The surface that this minibinder covers on the siderophore-iron reductase FhuF, from Hyphomicrobiales, is built from several helices and their neighboring loops. It is rich in aromatic and other hydrophobic side chains, with charged residues among them.

Target sequence: MNPDVASEKPVIDHPAASKDVAGIVDFADILARKAGAKYVYCTGKFVLGAPDDTQVLGCRALTGEETFSGLVDRYALRYGDGDRRAVVSMWTMYYFSTLMIGAAVSWLELRRILPLCLDRLNLAVDASSGEPRAFVFSDWGREDEGASVHEAFHEVIREHAELLIDAIAAQSGVSRKLLWANAAGYLSWIVGEVGRLTDPALAVEGRALLDDPFWPDGWKNPMHGMIRRECGQGGETIDRRRVCCLRYALPGIAGCGMVCPLPQGRN

Starting binder, 78 residues: FFFFFFFDLKPEDLAAIERFLDQASDDDDGGDSEASKIKRFARKGLRRFRQPLKDGTATEKERGMAKYFLYLLQYYNR

Computed backbone of the complex, before any changes:
């Protein structure tokens, strides 16, 4: 007779916990379990607990001028006398790379819709520099085999990126087009990688988020046309941005290379 | 663009690379598991880039590859 006989009552199943996600604290481990070591660069990016040496804030707080301005002031110290708009653009490149890559692999590889809306998600920034490091989740959402790609991305695009981009543009003077191009660049890249690593059909599905001029509800797609495929110097295909990210205007770092629409940004 | 933003090497990354390479002779990963093979591959790649990273001659592509190898080592040494 063991003590567990007294606990033979059915354990109430938790609907949000599927068999492979219970107890997992880093989304990269879910990806590794289901898709293999294809996405190890997602390690530490989508997590249930704040990483060491980070400060955590709600993503909604970034729409507040005082909060965002304070983060940018801290982050700008890294670049000395760098153009403040370029600093903001660089900060959002880390933000959107972390956000879009994780969101895209979650849906395309796993059919999982993560709780990515602005009000439910926290950001962990580097305690010293203010650089985005990770997103901190309350749970891993749910699988949804029946959703369309636009339904699956509604939270991250319509209830997160759009709201944040509007707020950052209003506060900083960086154009909304630039910020959407930053997000689109990383989404375009990861969609291509999923197609290459797993199944070209998944890339076709993901490309709708970039190639459809309107969402199903009629919303004009702000990412449409932001990334163009062009022929590079060596004849290779490159994804070139429609709008410059301003990275070339920061001291001490390389420009965007061949993805930059401006000749002076292609260093 | 991926190499410039997602695979950016920061000072703490360079320090982590040095730590992995300094202790690699003490950490035998000679098994035949997929993880062991991946770790050996990543460590070999980082050794190839070690001197260019130290003297500032590594290309942006090489820096991005080094970051990727660092991610592999961090993941499989958890």
């Amino acid at each position: 007779m063991n003590p567990d006989v007294a606990s033979e009552k059915p354990v109430i199943d938790h609907p949000a916990a599927s068999k492979d996600v219970a107890g997992i604290v880093d989304f990269a481990d879910i990806l590794a379990r289901k898709a293999g070591a294809k996405y190890v660069y997602c390690t530490g990016k989508f997590v249930l607990g704040a990483p060491d040496d980070t400060q955590v804030l709600g993503c909604r707080a970034l729409t507040g001028e005082e909060t965002f301005s304070g983060l940018v002031d801290r982050y700008a110290l890294r670049y000395g006398d760098g153009d403040r708009r370029a600093v903001v653009s660089m900060w959002t490149m880390y933000y959107f790379s972390t956000l879009m890559i994780g969101a895209a692999v979650s849906w395309l590889e796993l059919r999982r819709i993560l709780p990515l809306c602005l009000d439910r998600l926290n950001l962990a920034v580097d305690a010293s520099s203010g650089e985005p490091r990770a997103f901190v989740f309350s749970d891993w959402g749910r699988e949804d085999e029946g959703a369309s790609v636009h339904e699956a991305f509604h939270e991250v695009i319509r209830e997160h990126a759009e709201l944040l981009i509007d707020a950052i543009a209003a506060q900083s003077g960086v154009s909304r087009k630039l910020l959407w191009a930053n997000a689109a660049g990383y989404l375009s890249w990861i969609v291509g990688e999923v197609g290459r690593l797993t199944d070209p059909a998944l890339a076709v599905e993901g490309r709708a988020l970039l190639d459809d001029p309107f969402w199903p509800d009629g919303w004009k797609n702000p990412m449409h046309g932001m990334i163009r495929r062009e022929c590079g110097q060596g004849g290779e295909t490159i994804d070139r941005r429609r709008v410059c990210c301003l990275r070339y205007a920061l001291p001490g770092i390389a420009g965007c290379g061949m993805v930059c629409p401006l000749p002076q940004g292609r260093n | 663009f991926f190499f410039f933003f997602f695979f950016d090497l920061k000072p703490e990354d360079l320090a982590a690379i040095e730590r992995f390479l300094d202790q690699a002779s003490d950490d035998d990963d000679g098994g035949d598991s997929e993880a062991s093979k991946i770790k050996r591959f990543a460590r070999k790649g980082l050794r190839r880039f070690r001197q260019p990273l130290k003297d500032g001659t590594a290309t942006e592509k090489e820096r991005g590859m080094a970051k990727y190898f660092l991610y592999l080592l961090q993941y499989y040494n958890r």

All structures and effects on binding described here are computed predictions, not measurements.

At the start, the binder's N-terminal loop lays Phe5, Phe6 and Phe7 against the target, followed by polar contacts from Asp8 and Lys10. Tyrosines along the binder's third helix cover the area around target Ala37, Val40 and Tyr41. Each candidate is made from, and compared with, the best design so far.

The first candidate carries S36N and Y71E and shows a large predicted loss. Binder Ser36, in helix 2, has no lasting target contact, whereas Tyr71, in helix 3, rests on target Val40 and Tyr41. A charge probably suits that hydrophobic patch poorly, but the mutant cannot be placed reliably on the target, and neither mutation is tested alone.

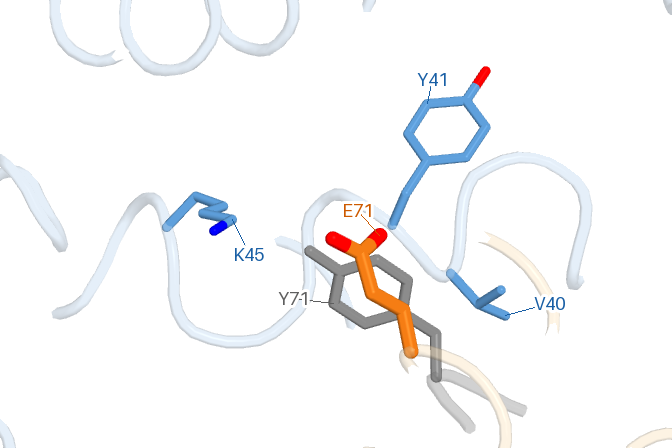
Y71E beside target Val40 and Tyr41, with the old side chain in gray, the new one in orange and target residues in blue. Only one of the repeated predictions is pictured each time, with dashes for its possible hydrogen bonds; the description keeps to bonds found in a majority of the models.

Together, K10E and Y76Q are predicted to be strongly deleterious. Binder Lys10 forms a salt bridge with target Glu131, and Tyr76, in helix 3, lies against target Ala37. Reversing the charge could turn attraction into repulsion, while glutamine gives up the ring's packing. Again, no dependable bound structure emerges to check this against.

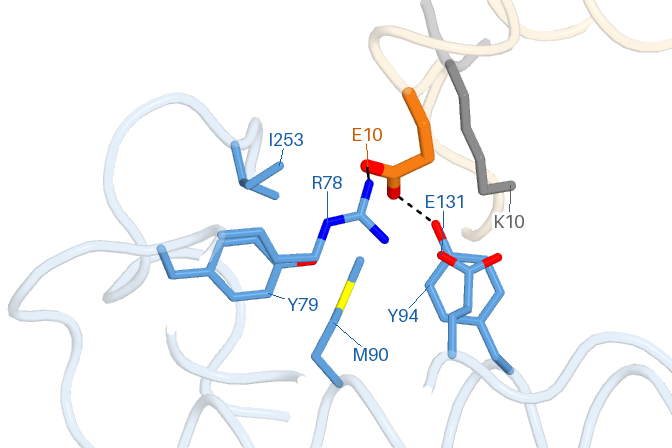
K10E with target Arg78, Tyr94 and Glu131.

With F5P, the modelled interface improves greatly. Phe5 sits against target Met90, Met93, Tyr186 and Arg247; proline instead meets Tyr94, Ser97 and Tyr186. The binder shifts, and its Phe3 settles onto target Met90, Met93 and Tyr94. The compact, rigid proline may shape the loop and leave room for Phe3, outweighing some contacts lost by helix 3. F5P is carried forward.

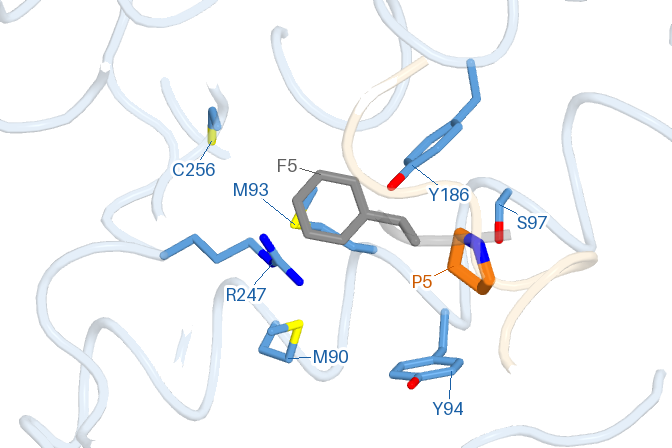
F5P among target Met90, Met93, Tyr94, Ser97 and Tyr186.

Adding K44R and L72Y brings a predicted gain. Position 44, in helix 2, has no persistent target contact with either side chain. In helix 3, Leu72 only grazes target Val40, whereas tyrosine packs against Ala37 and Val40 and hydrogen-bonds to the backbone of Ala37 and Lys38. Its longer reach and hydroxyl group make it the likelier contributor. Binder Tyr75 also recovers a hydrogen bond to target Asp29. Both mutations are kept.

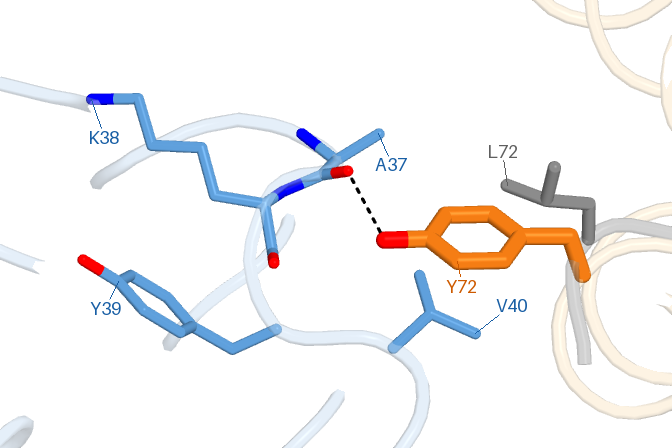
L72Y next to target Ala37, Lys38 and Val40.

K10Y gives a poorer predicted binder. Tyrosine hydrogen-bonds to target Glu131 and lies against Glu131 and Arg133, and it removes a positive charge from near target Arg78. However, the lysine's salt bridge goes, as does the hydrogen bond from binder Tyr75 to target Asp29. The new contacts apparently do not compensate.

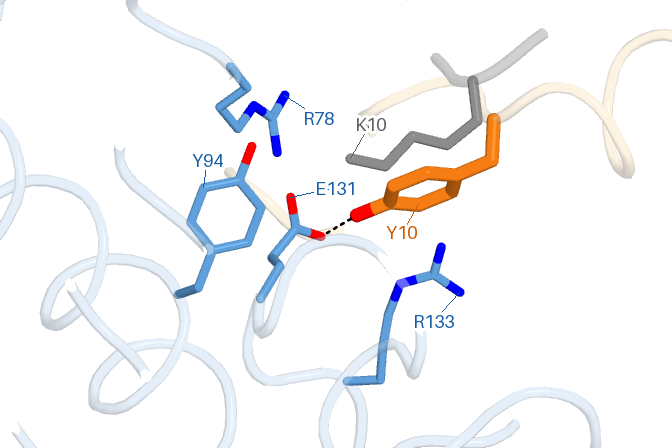
K10Y with target Arg78, Glu131 and Arg133.

Y68L, in helix 3, is predicted to be deleterious. The tyrosine packs against target Tyr41, which the shorter leucine scarcely reaches. Binder Tyr72 and Tyr75 also lose hydrogen bonds to the target, suggesting that the ring helps to seat the helix.

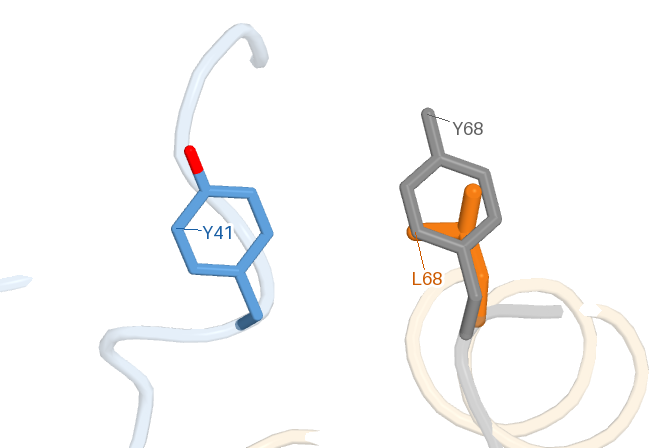
Y68L beside target Tyr41.

When E60F and R78Q are combined, the modelled interface deteriorates. Binder Glu60, in helix 3, pairs with target Arg247, and the binder's C-terminal Arg78 pairs with target Asp29. Both salt bridges disappear: phenylalanine merely brushes Arg247, and glutamine finds no stable partner. This candidate alone cannot show which matters more.

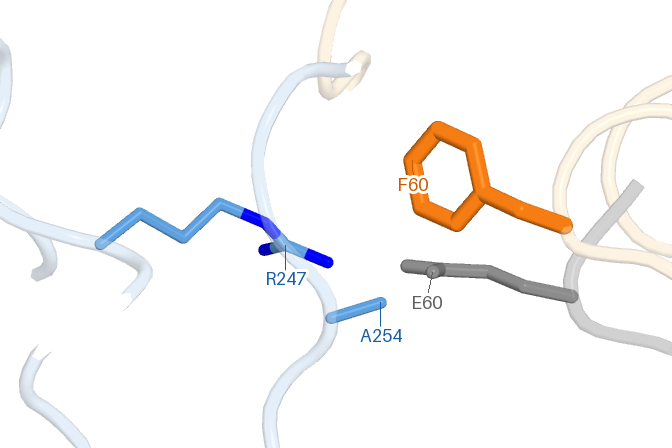
E60F near target Arg247 and Ala254.

Pairing F4Y with R78Q results in a predicted loss. In the N-terminal loop, Phe4 contacts target Ile101 and Trp189, while tyrosine contacts Tyr186 and Trp189. The salt bridge to target Asp29 is again missing. Its absence from both R78Q candidates suggests that it is useful, although the accompanying mutations may contribute.

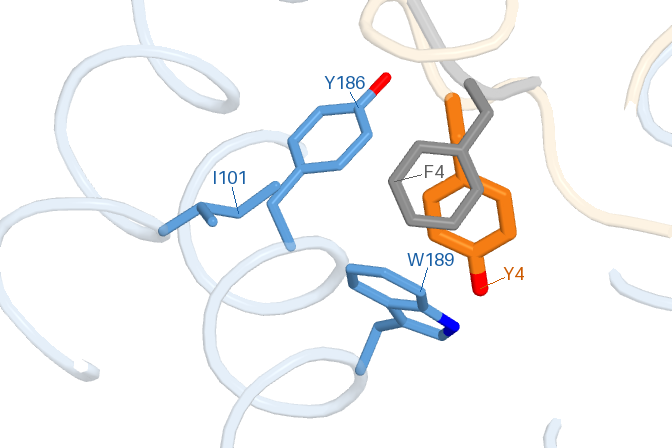
F4Y among target Ile101, Tyr186 and Trp189.

The combination of F1M and E60P is predicted to be about neutral. Either side chain at the binder's N-terminus only skims the target loop around Cys256 and Gly257. Proline at position 60 abandons the salt bridge to target Arg247, so that pairing seems dispensable, which adds to the suspicion on R78Q. Neither mutation is retained.

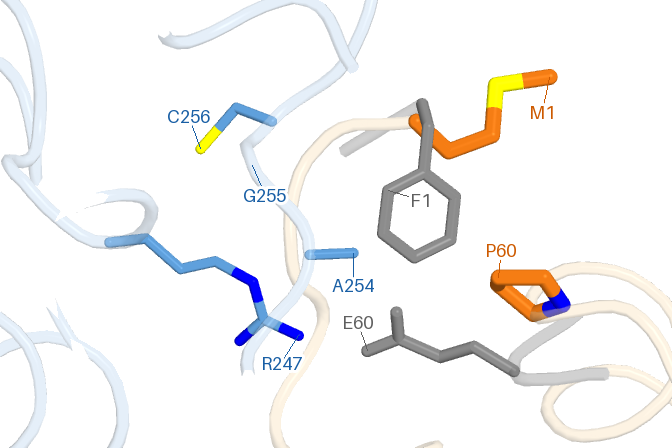
F1M and E60P with target Arg247, Gly255 and Cys256.

P5L with Y72Q makes a much poorer predicted binder. Leucine takes up the contacts that Phe5 once made, and binder Phe3 loses its packing against target Met90 and Tyr94 and its backbone hydrogen bond to Tyr186. Gln72 hardly reaches target Val40 and lacks the tyrosine's hydrogen bonds. Disturbing the loop and the helix at once may explain the size of the effect.

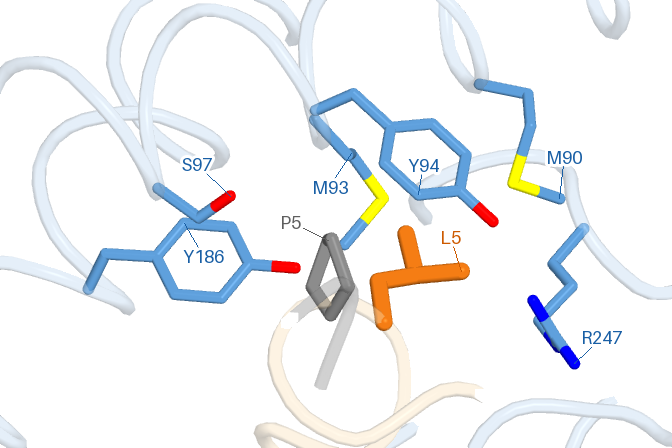
P5L among target Met90, Met93, Tyr94 and Tyr186.

On its own, Y75E causes a large predicted loss. Tyr75, in helix 3, hydrogen-bonds to target Asp29 and covers Ala32 and Val40. Glutamate still touches Val40 but puts a negative charge beside Asp29. Repulsion in place of a hydrogen bond, with less hydrophobic packing, is the likely cause.

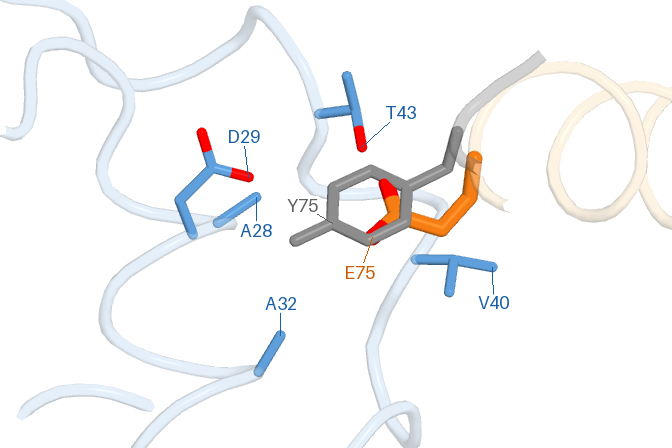
Y75E facing target Asp29, Ala32 and Val40.

With F1D and P5F, the modelled interface deteriorates. Asp1, like the phenylalanine before it, makes only glancing contact near target Cys256. The restored Phe5 spreads over target Met90, Met93 and Tyr94, the very residues that binder Phe3 loses. This supports the idea that a large side chain at position 5 competes with Phe3.

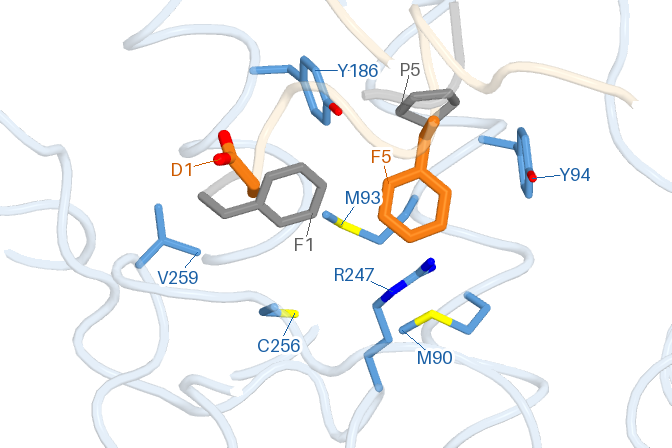
P5F and F1D with target Met90, Met93, Tyr94 and Cys256.

F4N and D8E are jointly predicted to be beneficial. Asn4 trades the phenylalanine's packing against target Ile101 and Trp189 for light contact, while binder Phe2 and Phe7 move onto Trp189. Glu8 keeps the aspartate's hydrogen bond to target Tyr94, adds packing there and forms a salt bridge with target Arg78, though it remains near the negative Glu131. Glutamate's extra methylene plausibly supplies the reach, but the two mutations' effects cannot be separated. Both join the best design so far.

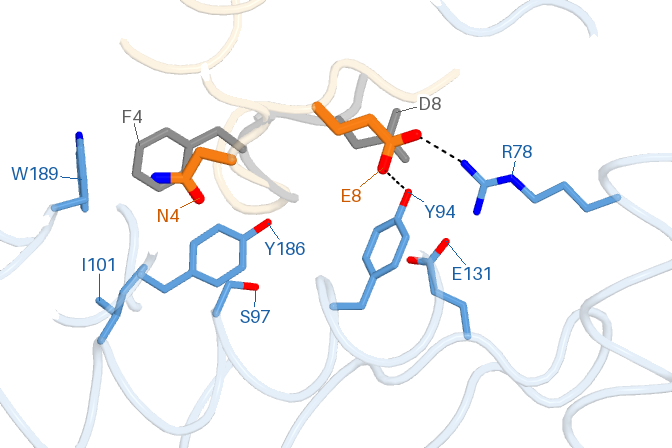
D8E and F4N with target Arg78, Tyr94, Ile101 and Trp189.

A candidate with F6Y and Y76E is a poorer predicted binder. Tyr6 touches the same target residues as Phe6, including Tyr41, Cys42, Thr98 and Ile101, so its contacts reveal no penalty. Glu76 loses the packing against target Ala37, and neighboring Tyr75 loses its hydrogen bond to target Asp29. The helix change may be responsible, although burying a hydroxyl at position 6 could also be costly.

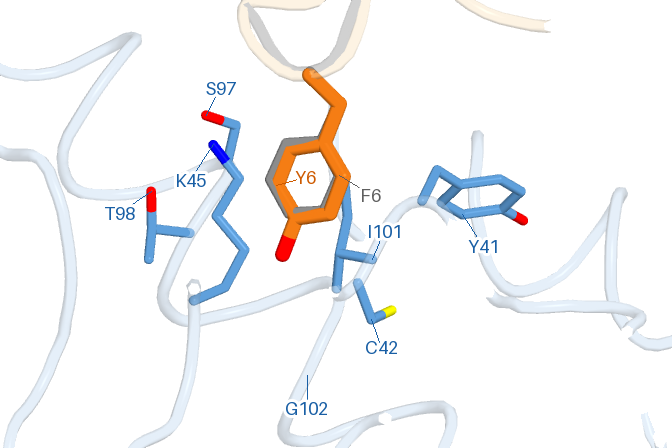
F6Y among target Tyr41, Cys42, Thr98 and Ile101.

Combining F1Y and Y75E leads to a predicted loss. Position 1 stays loosely associated with the target loop around Cys256. Glu75 again brings like charge close to target Asp29, and here it gives up packing against both Ala32 and Val40. Given its earlier result alone, Y75E is the probable cause.

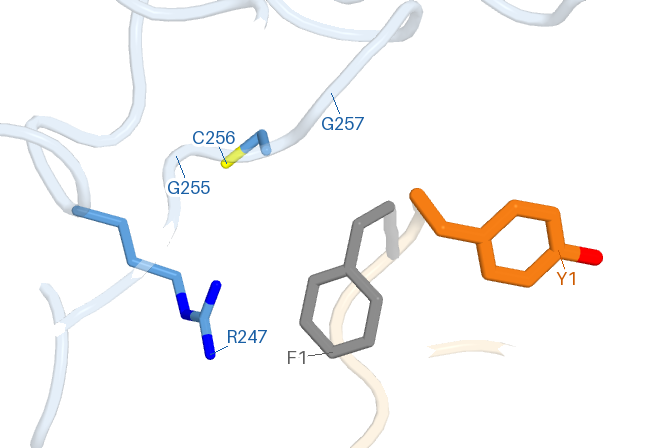
F1Y near target Arg247, Gly255, Cys256 and Gly257.

F3W together with P5F is predicted to be deleterious. Phe3 nestles against target Met90, Met93, Tyr94 and Arg247, but tryptophan holds no consistent contact, and Phe5 occupies much of that site. Competition from position 5 fits once more, so tryptophan's own suitability remains uncertain.

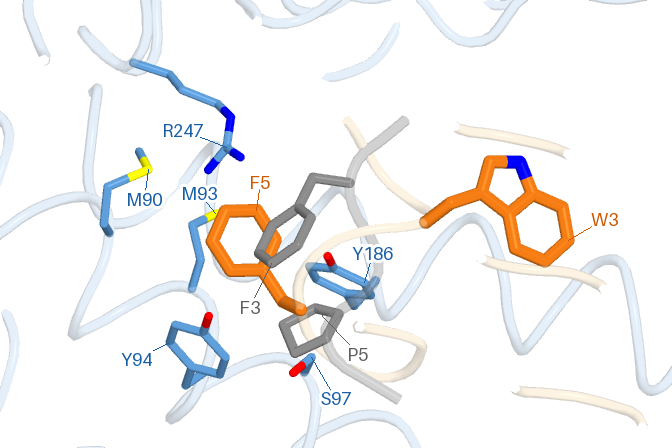
P5F and F3W with target Met90, Met93, Tyr94 and Tyr186.

The best design overall carries F4N, F5P, D8E, K44R and L72Y. It is a far better predicted binder than the starting design, and its interface is modelled with confidence.

Final sequence: FFFNPFFELKPEDLAAIERFLDQASDDDDGGDSEASKIKRFARRGLRRFRQPLKDGTATEKERGMAKYFLYYLQYYNR

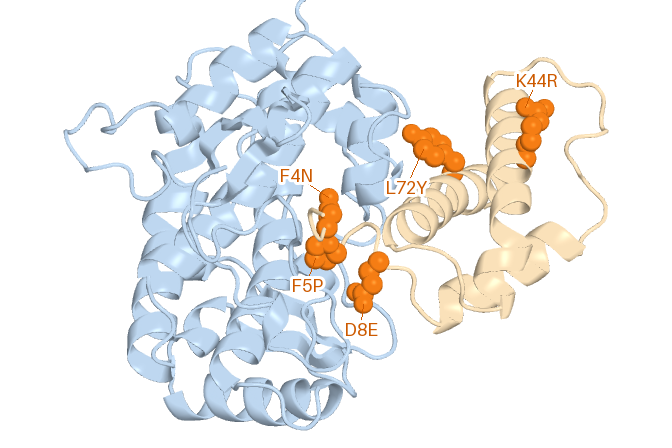
The final complex, with the target in pale blue, the binder in pale orange and side chains that differ from the start as orange spheres.

Against this target, the predictions favor an aromatic N-terminal loop working with a tyrosine-rich helix. In the loop, Phe3 covers target Met90 and Met93, Phe6 lies against target Tyr41 and Ile101, and Phe2 and Phe7 share target Trp189. Proline is preferred at position 5, whereas positions 1 and 4 need not be aromatic. In helix 3, the favored design has tyrosines at 68, 71, 72, 75 and 76, with Tyr72 hydrogen-bonding to the target backbone and Tyr75 to target Asp29. Complementary charges complete the interface: binder Glu8, Lys10 and Arg78 face target Arg78, Glu131 and Asp29, respectively. The predictions argue against bulky side chains at position 5, giving up the positive charge at binder position 10 or 78, and replacing the helix tyrosines with smaller or acidic residues, especially beside target Asp29.